Student: The site on this Micromonospora cellulose binding domain-containing protein features a tryptophan on a beta strand, a broad ring for a binder to lean on.

The target is: MTVRTTGGGEPPTGGCRVTYAANSWSTGFTGSIAVANTGASAWPNWTLTFRFTGNQQVTQGWSAKFSQSGQQVTVTNESWNGTVAVKGSVSVGFNATYSGTNAAPVGFAVNGTPCTVN

The starting nanobody is: QVQLVESGGGLVQAGGSLRLSCAASGSFFSILGAGWYRQAPGKQRELVAAIDNIGTTYYADSVKGRFTISRDNAKNTVYLQMNSLKPGDTAVYYCNLPVELRYGFQEYWGQGTQVTVSS

Predicted starting complex, target first:
């Protein structure tokens, strides 16, 4: 017997979990993202996606390649940190600008699979 | 301003060990990760080992099982323990640290430390 607790009819997924933090000043911030593979299979490569809800603009990243189209941000692994084992994790980060409210991003997903957020 | 001081290089016989250190000093909030790179004469600089902000480590295939990267956050220092050294490990070794400052992160490079492995 398998027991599941879900909210809103979510389908079974290979899992990921994200921890996001930001250190802000009046016009910009540093964001840090830890991504855990909570699924059943190792990732040979990873693409992390998320969406800002304001006017945040990424200006520089570390440990990954960052690109942004409007509010949508796409983050891809470097040549050396693409493999993430089951229960493994990777950490990346970025500098960005903003004005007004600096709300945390929404819609974190890895390789197309939505992530839970701490 | 942040300064990196690398130490621990030198001349060693094949099969020997060295421990490199990279100490960060100056005005900064935290070290966000680290990489050790090496460059031999006539070759491109290559990543040897890295450790990210949450402690996940990465190694080039040529050094797996012989080299270990670690960090001591209290001392703002990153280490590379190099065991079972081979003549092919001869190179200048550089540390690279992304460091969190008041208005963002910046990446800093050490000046390099020579490692020479004699046969």
């Amino acid at each position: 017997m398998t027991v599941r607790t879900t909210g809103g009819g979510e389908p079974p997924t290979g899992g990921c979990r994200v921890t996001y933090a930001a250190n802000s000043w009046s016009t910009g911030f540093t964001g840090s993202i830890a991504v855990a593979n909570t699924g059943a299979s190792a990732w040979p490569n990873w693409t992390l996606t998320f969406r800002f809800t304001g006017n945040q603009q990424v200006t520089q990243g570390w440990s990954a390649k960052f690109s942004q189209s409007g509010q949508q941000v796409t983050v891809t692994n470097e040549s050396w940190n693409g493999t993430v084992a089951v229960k493994g994790s990777v950490s990346v980060g970025f500098n960005a600008t903003y004005s007004g409210t600096n709300a945390a991003p929404v819609g974190f997903a890895v390789n197309g699979t939505p992530c839970t957020v701490n | 301003q942040v300064q990196l001081v690398e130490s621990g290089g030198g001349l060693v016989q094949a099969g020997g060990s060295l421990r490199l250190s990279c100490a960060a000093s100056g005005s900064f909030f935290s070290i966000l990760g680290a990489g050790w790179y090496r460059q031999a004469p006539g070759k491109q600089r290559e990543l040897v080992a890295a450790i990210d902000n949450i402690g996940t480590t990465y190694y080039a295939d040529s050094v797996k099982g012989r080299f270990t990267i670690s960090r001591d956050n209290a001392k703002n220092t990153v280490y590379l323990q190099m065991n079972s050294l081979k003549p092919g490990d001869t190179a200048v070794y550089y540390c690279n640290l992304p460091v969190e400052l008041r208005y963002g992160f910046q990446e800093y490079w050490g000046q390099g430390t020579q490692v020479t492995v004699s046969s």

Tutor: That is target W62, met by the binder's CDR1 and CDR3, while CDR2 lies along target S89 to S91 and W80. Numbering runs sequentially along each chain. Every structure and outcome here is computed, with no affinity measured.

Student: Each variant mutates the best binder so far, the parent sequence. What about F29->Y in CDR1, where F29 has no steady target contact?

Tutor: It comes out ahead in the prediction and is carried forward. Y29 makes no steady contact either, so the interface doesn't explain the gain.

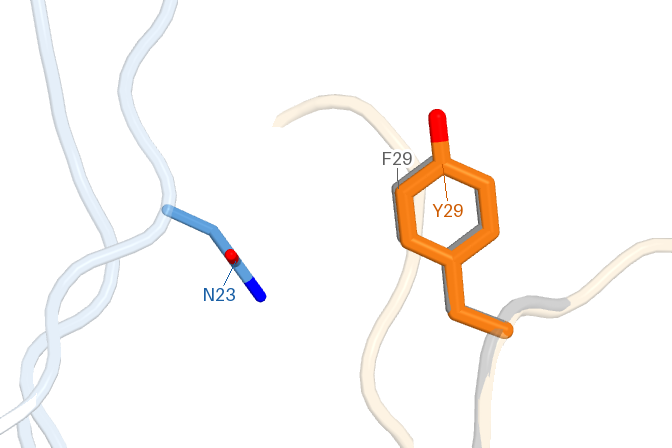
F29->Y near target N23, with old side chains gray, new ones orange and target residues blue. Only one of the repeated predictions is pictured each time, with dashes for its possible hydrogen bonds; the text counts only contacts that most of the models share.

Student: And I54->L with F105->N? I54 in CDR2 touches target A34 and S89 to S91; F105 in CDR3 covers target Q60 to W62, F94 and N95.

Tutor: The pair falls far behind, with no reliable pose. A small polar amide probably replaces the ring poorly, though L54 may share the blame.

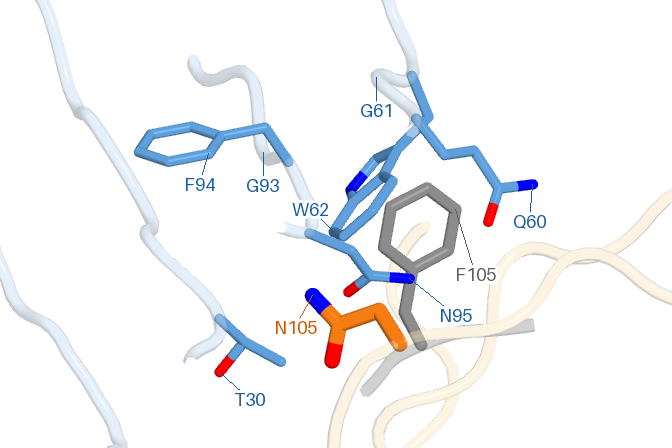
F105->N with target W62, F94 and N95.

Student: What about I54->Y at that same patch, plus R102->L in CDR3, where R102 only grazes target W25?

Tutor: This lands far behind. Y54 keeps only target A34 and S91, binder D52 stops packing against S91, and L102 still grazes W25. The ring may be too bulky there.

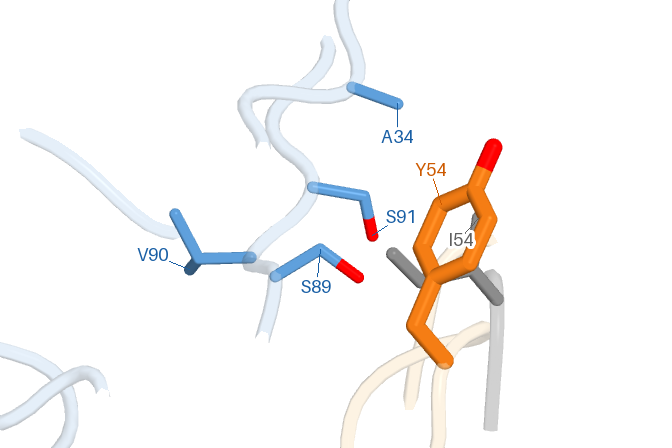
I54->Y with target A34 and S89 to S91.

Student: Y58 in CDR2 rests on target W80 and N81, and P98 in CDR3 on target W62. How do Y58->M and P98->W fare?

Tutor: They come out far behind, and the complex cannot be placed confidently. Either losing one ring or crowding in another could be responsible.

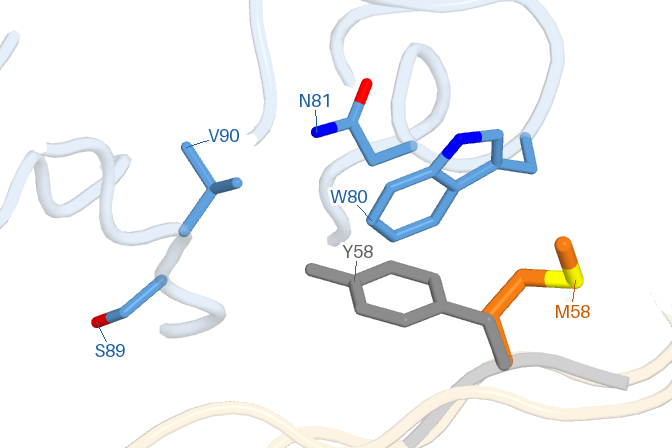
Y58->M with target W80 and N81.

Student: And Y58->M with P98->I, at those same contacts?

Tutor: The prediction puts it far behind too. I98 touches target W62, but M58 keeps only W80, and binder I54 and F105 change contacts. The shared methionine is suspect, though never tested alone.

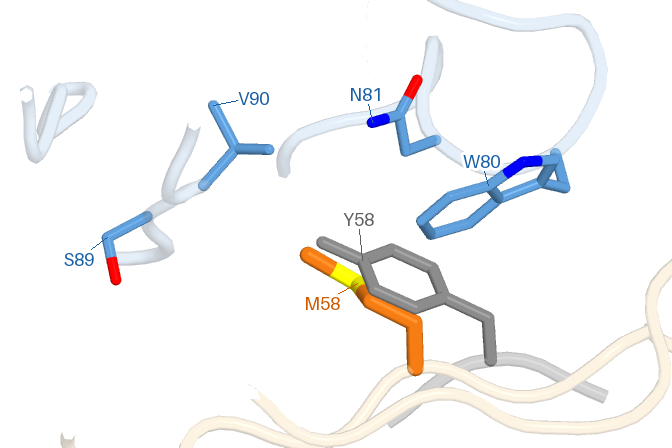
Y58->M beside target W80, N81 and V90.

Student: L32 in CDR1 also touches target W62. What about L32->F with P98->M?

Tutor: That comes out ahead and becomes the parent sequence. M98 stays on W62, while binder F32 lies on target S32, V92 and G93, where small side chains plausibly leave room for a ring. Binder N53 and E100 gain hydrogen bonds to target S91 and T30, respectively, and F105 trades Q60 and G61 for T30. Neither mutation can claim sole credit.

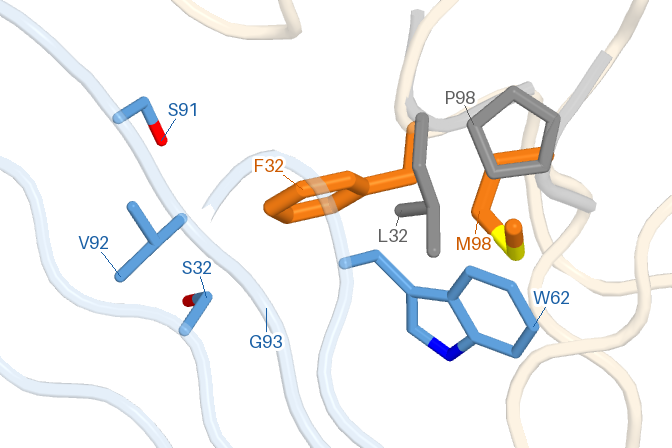
L32->F and P98->M with target S32, W62, V92 and G93.

Student: D52 in CDR2 hydrogen-bonds to the backbone of target S91, and F105 now covers target T30, W62, G93 and F94. What of D52->E with F105->Y?

Tutor: It comes out behind. Both keep their contacts and E52 adds target V90, so the contacts offer no clear reason.

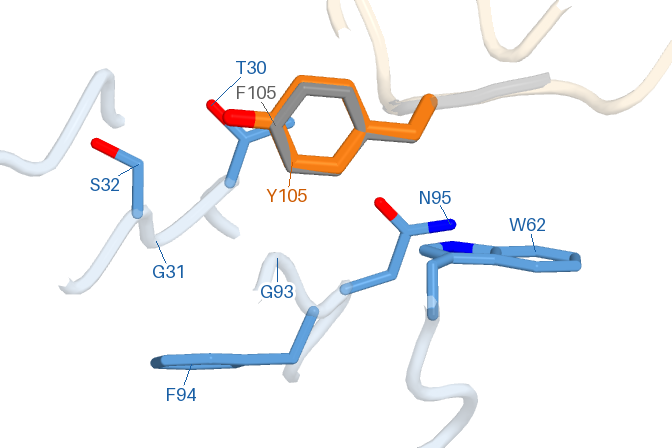
F105->Y with target T30, W62, G93 and F94.

Student: How about Y58->F, at target W80 and N81, with M98->V, at target W62?

Tutor: This variant comes out ahead, and both mutations are kept. The partners are unchanged. The hydroxyl looks dispensable and compact valine may sit well against W62, but their effects can't be separated.

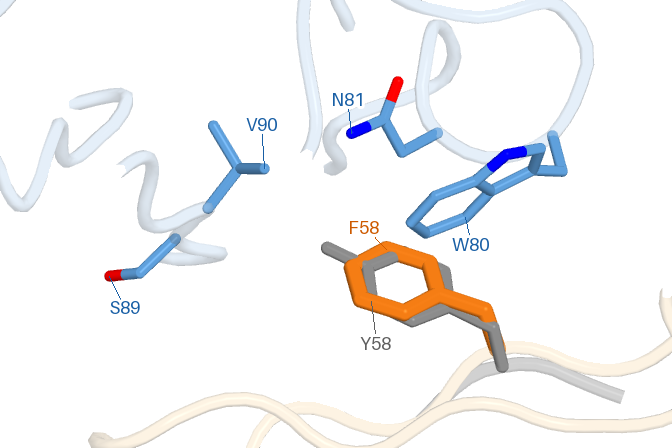
Y58->F with target W80 and N81.

Student: What if those two rings change, F58->W at target W80 and N81, and F105->I at the W62 patch?

Tutor: The variant drops far behind. W58 loses target N81, I105 loses F94, and binder F32 leaves target S32. Isoleucine probably covers too little of that surface.

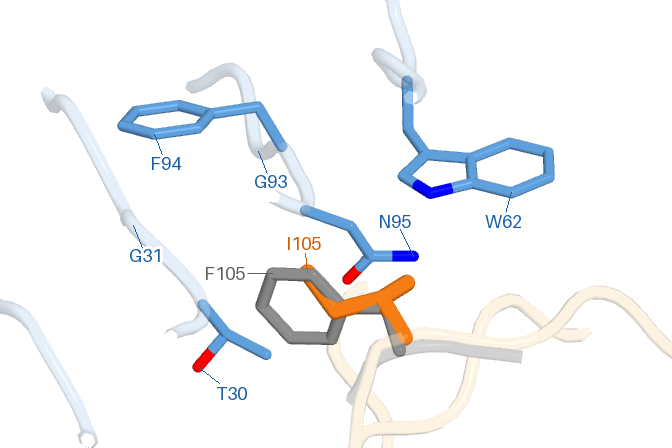
F105->I with target T30, W62 and F94.

Student: And F105->R alone, at the same patch?

Tutor: It comes out far behind, without a dependable pose. This isolates position 105: a flexible, charged side chain apparently cannot replace a ring among uncharged, partly aromatic neighbors.

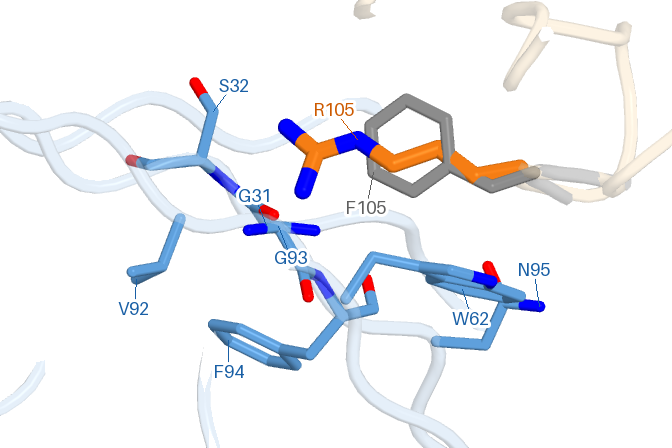
F105->R laid onto the parent's pose, with target W62, G93 and F94.

Student: N53 in CDR2 hydrogen-bonds to target S91, and F58 still meets W80 and N81. What do N53->S and F58->V do?

Tutor: They put the variant behind. S53 bonds to S91 through both backbone and side chain, but V58 loses N81. Its shorter reach may outweigh the added bonding.

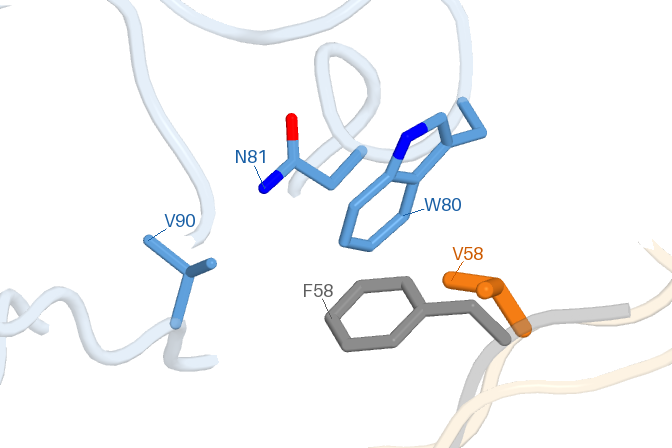
F58->V with target W80, N81 and V90.

Student: What about F58->I there, with R102->I at the fringe of target W25?

Tutor: Far behind in the prediction. Neither isoleucine holds a steady contact, and binder A50 loses target W80. The ring at 58 may help seat that side of the nanobody.

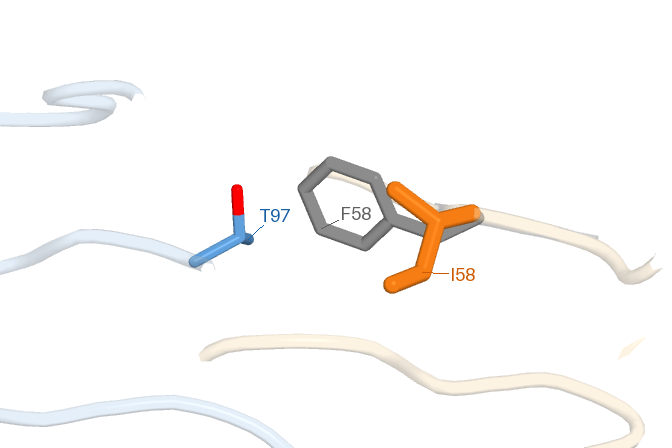
F58->I with the parent laid onto the new pose, showing target T97.

Student: Binder F32 lies on target S32, V92 and G93. How does F32->R fare?

Tutor: It falls far behind. R32 hydrogen-bonds to target S91, but the pose shifts, and binder I54 and E100 stop packing on target A34 and T30, respectively. One polar bond seems poor compensation for a flat ring.

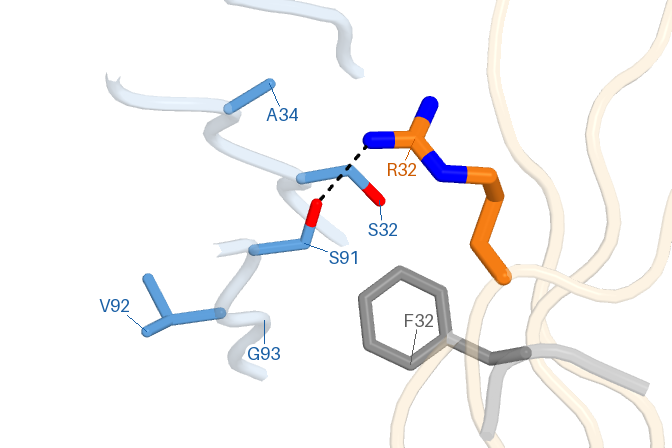
F32->R with target S32, S91, V92 and G93.

Student: And F58->W with F105->W, enlarging the rings at target W80 and W62?

Tutor: That comes out behind, although W58 adds target V90 and W105 bonds to the backbone of G31 and F94. Binder F32 leaves target S32 and E100 stops packing on T30, so the bulk may displace neighbors.

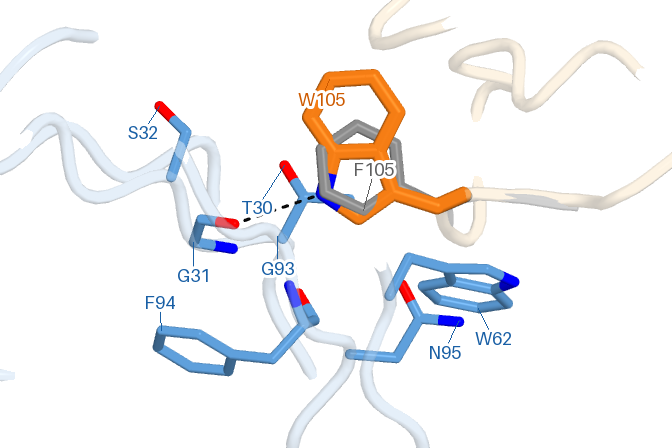
F105->W with target G31, W62 and F94.

Student: What about F105->Y by itself, against target T30, W62, G93 and F94?

Tutor: It comes out about level, and the parent sequence stays. Y105 keeps those contacts and the backbone bond to target N95. The hydroxyl seems tolerated, which points to D52->E in the earlier pair, though that parent differed.

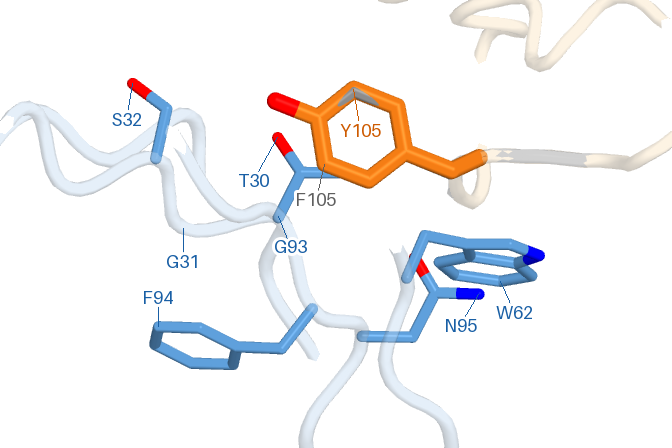
F105->Y with target T30, W62, F94 and N95.

Student: G104 in CDR3 only brushes target W25, T30 and N95. What does G104->N do?

Tutor: The variant ends up behind. N104 still just brushes them, while binder E107 gains target W62 and E100 stops packing on T30. Glycine may allow a loop shape that asparagine disturbs.

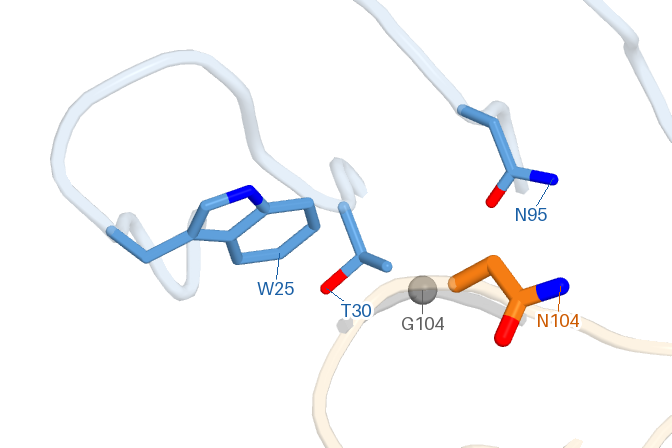
G104->N with target W25, T30 and N95.

Student: Which design is best overall?

Tutor: The one carrying F29->Y, L32->F, Y58->F and P98->V. It comes out far ahead of the start in the prediction, with a confidently modelled interface.

Its sequence is: QVQLVESGGGLVQAGGSLRLSCAASGSFYSIFGAGWYRQAPGKQRELVAAIDNIGTTFYADSVKGRFTISRDNAKNTVYLQMNSLKPGDTAVYYCNLVVELRYGFQEYWGQGTQVTVSS

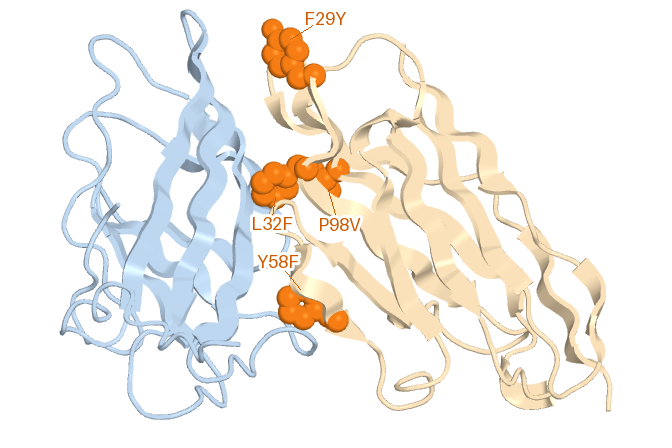
The final complex, target pale blue and binder pale orange, with changed side chains as orange spheres.

Student: So what does this target want from a binder?

Tutor: The predictions favor three well-fitted rings: phenylalanine at binder 32 over target S32, V92 and G93; phenylalanine at 58 against W80 and N81; and phenylalanine or tyrosine at 105 by W62 and F94. Compact V98 also meets W62, framework L47 and CDR2's A50 meet W80, I54 meets A34, and Y103 meets W25.

Around that packing, binder D52, N53 and T56 hydrogen-bond to the target's S89 to S91 stretch, and E100 to N23 and T30. The predictions argue against arginine at 32 or 105 and asparagine at 104. With less certainty, since these came in pairs, they disfavor non-aromatic side chains or tryptophan at 58 and 105, replacing I54, and lengthening D52.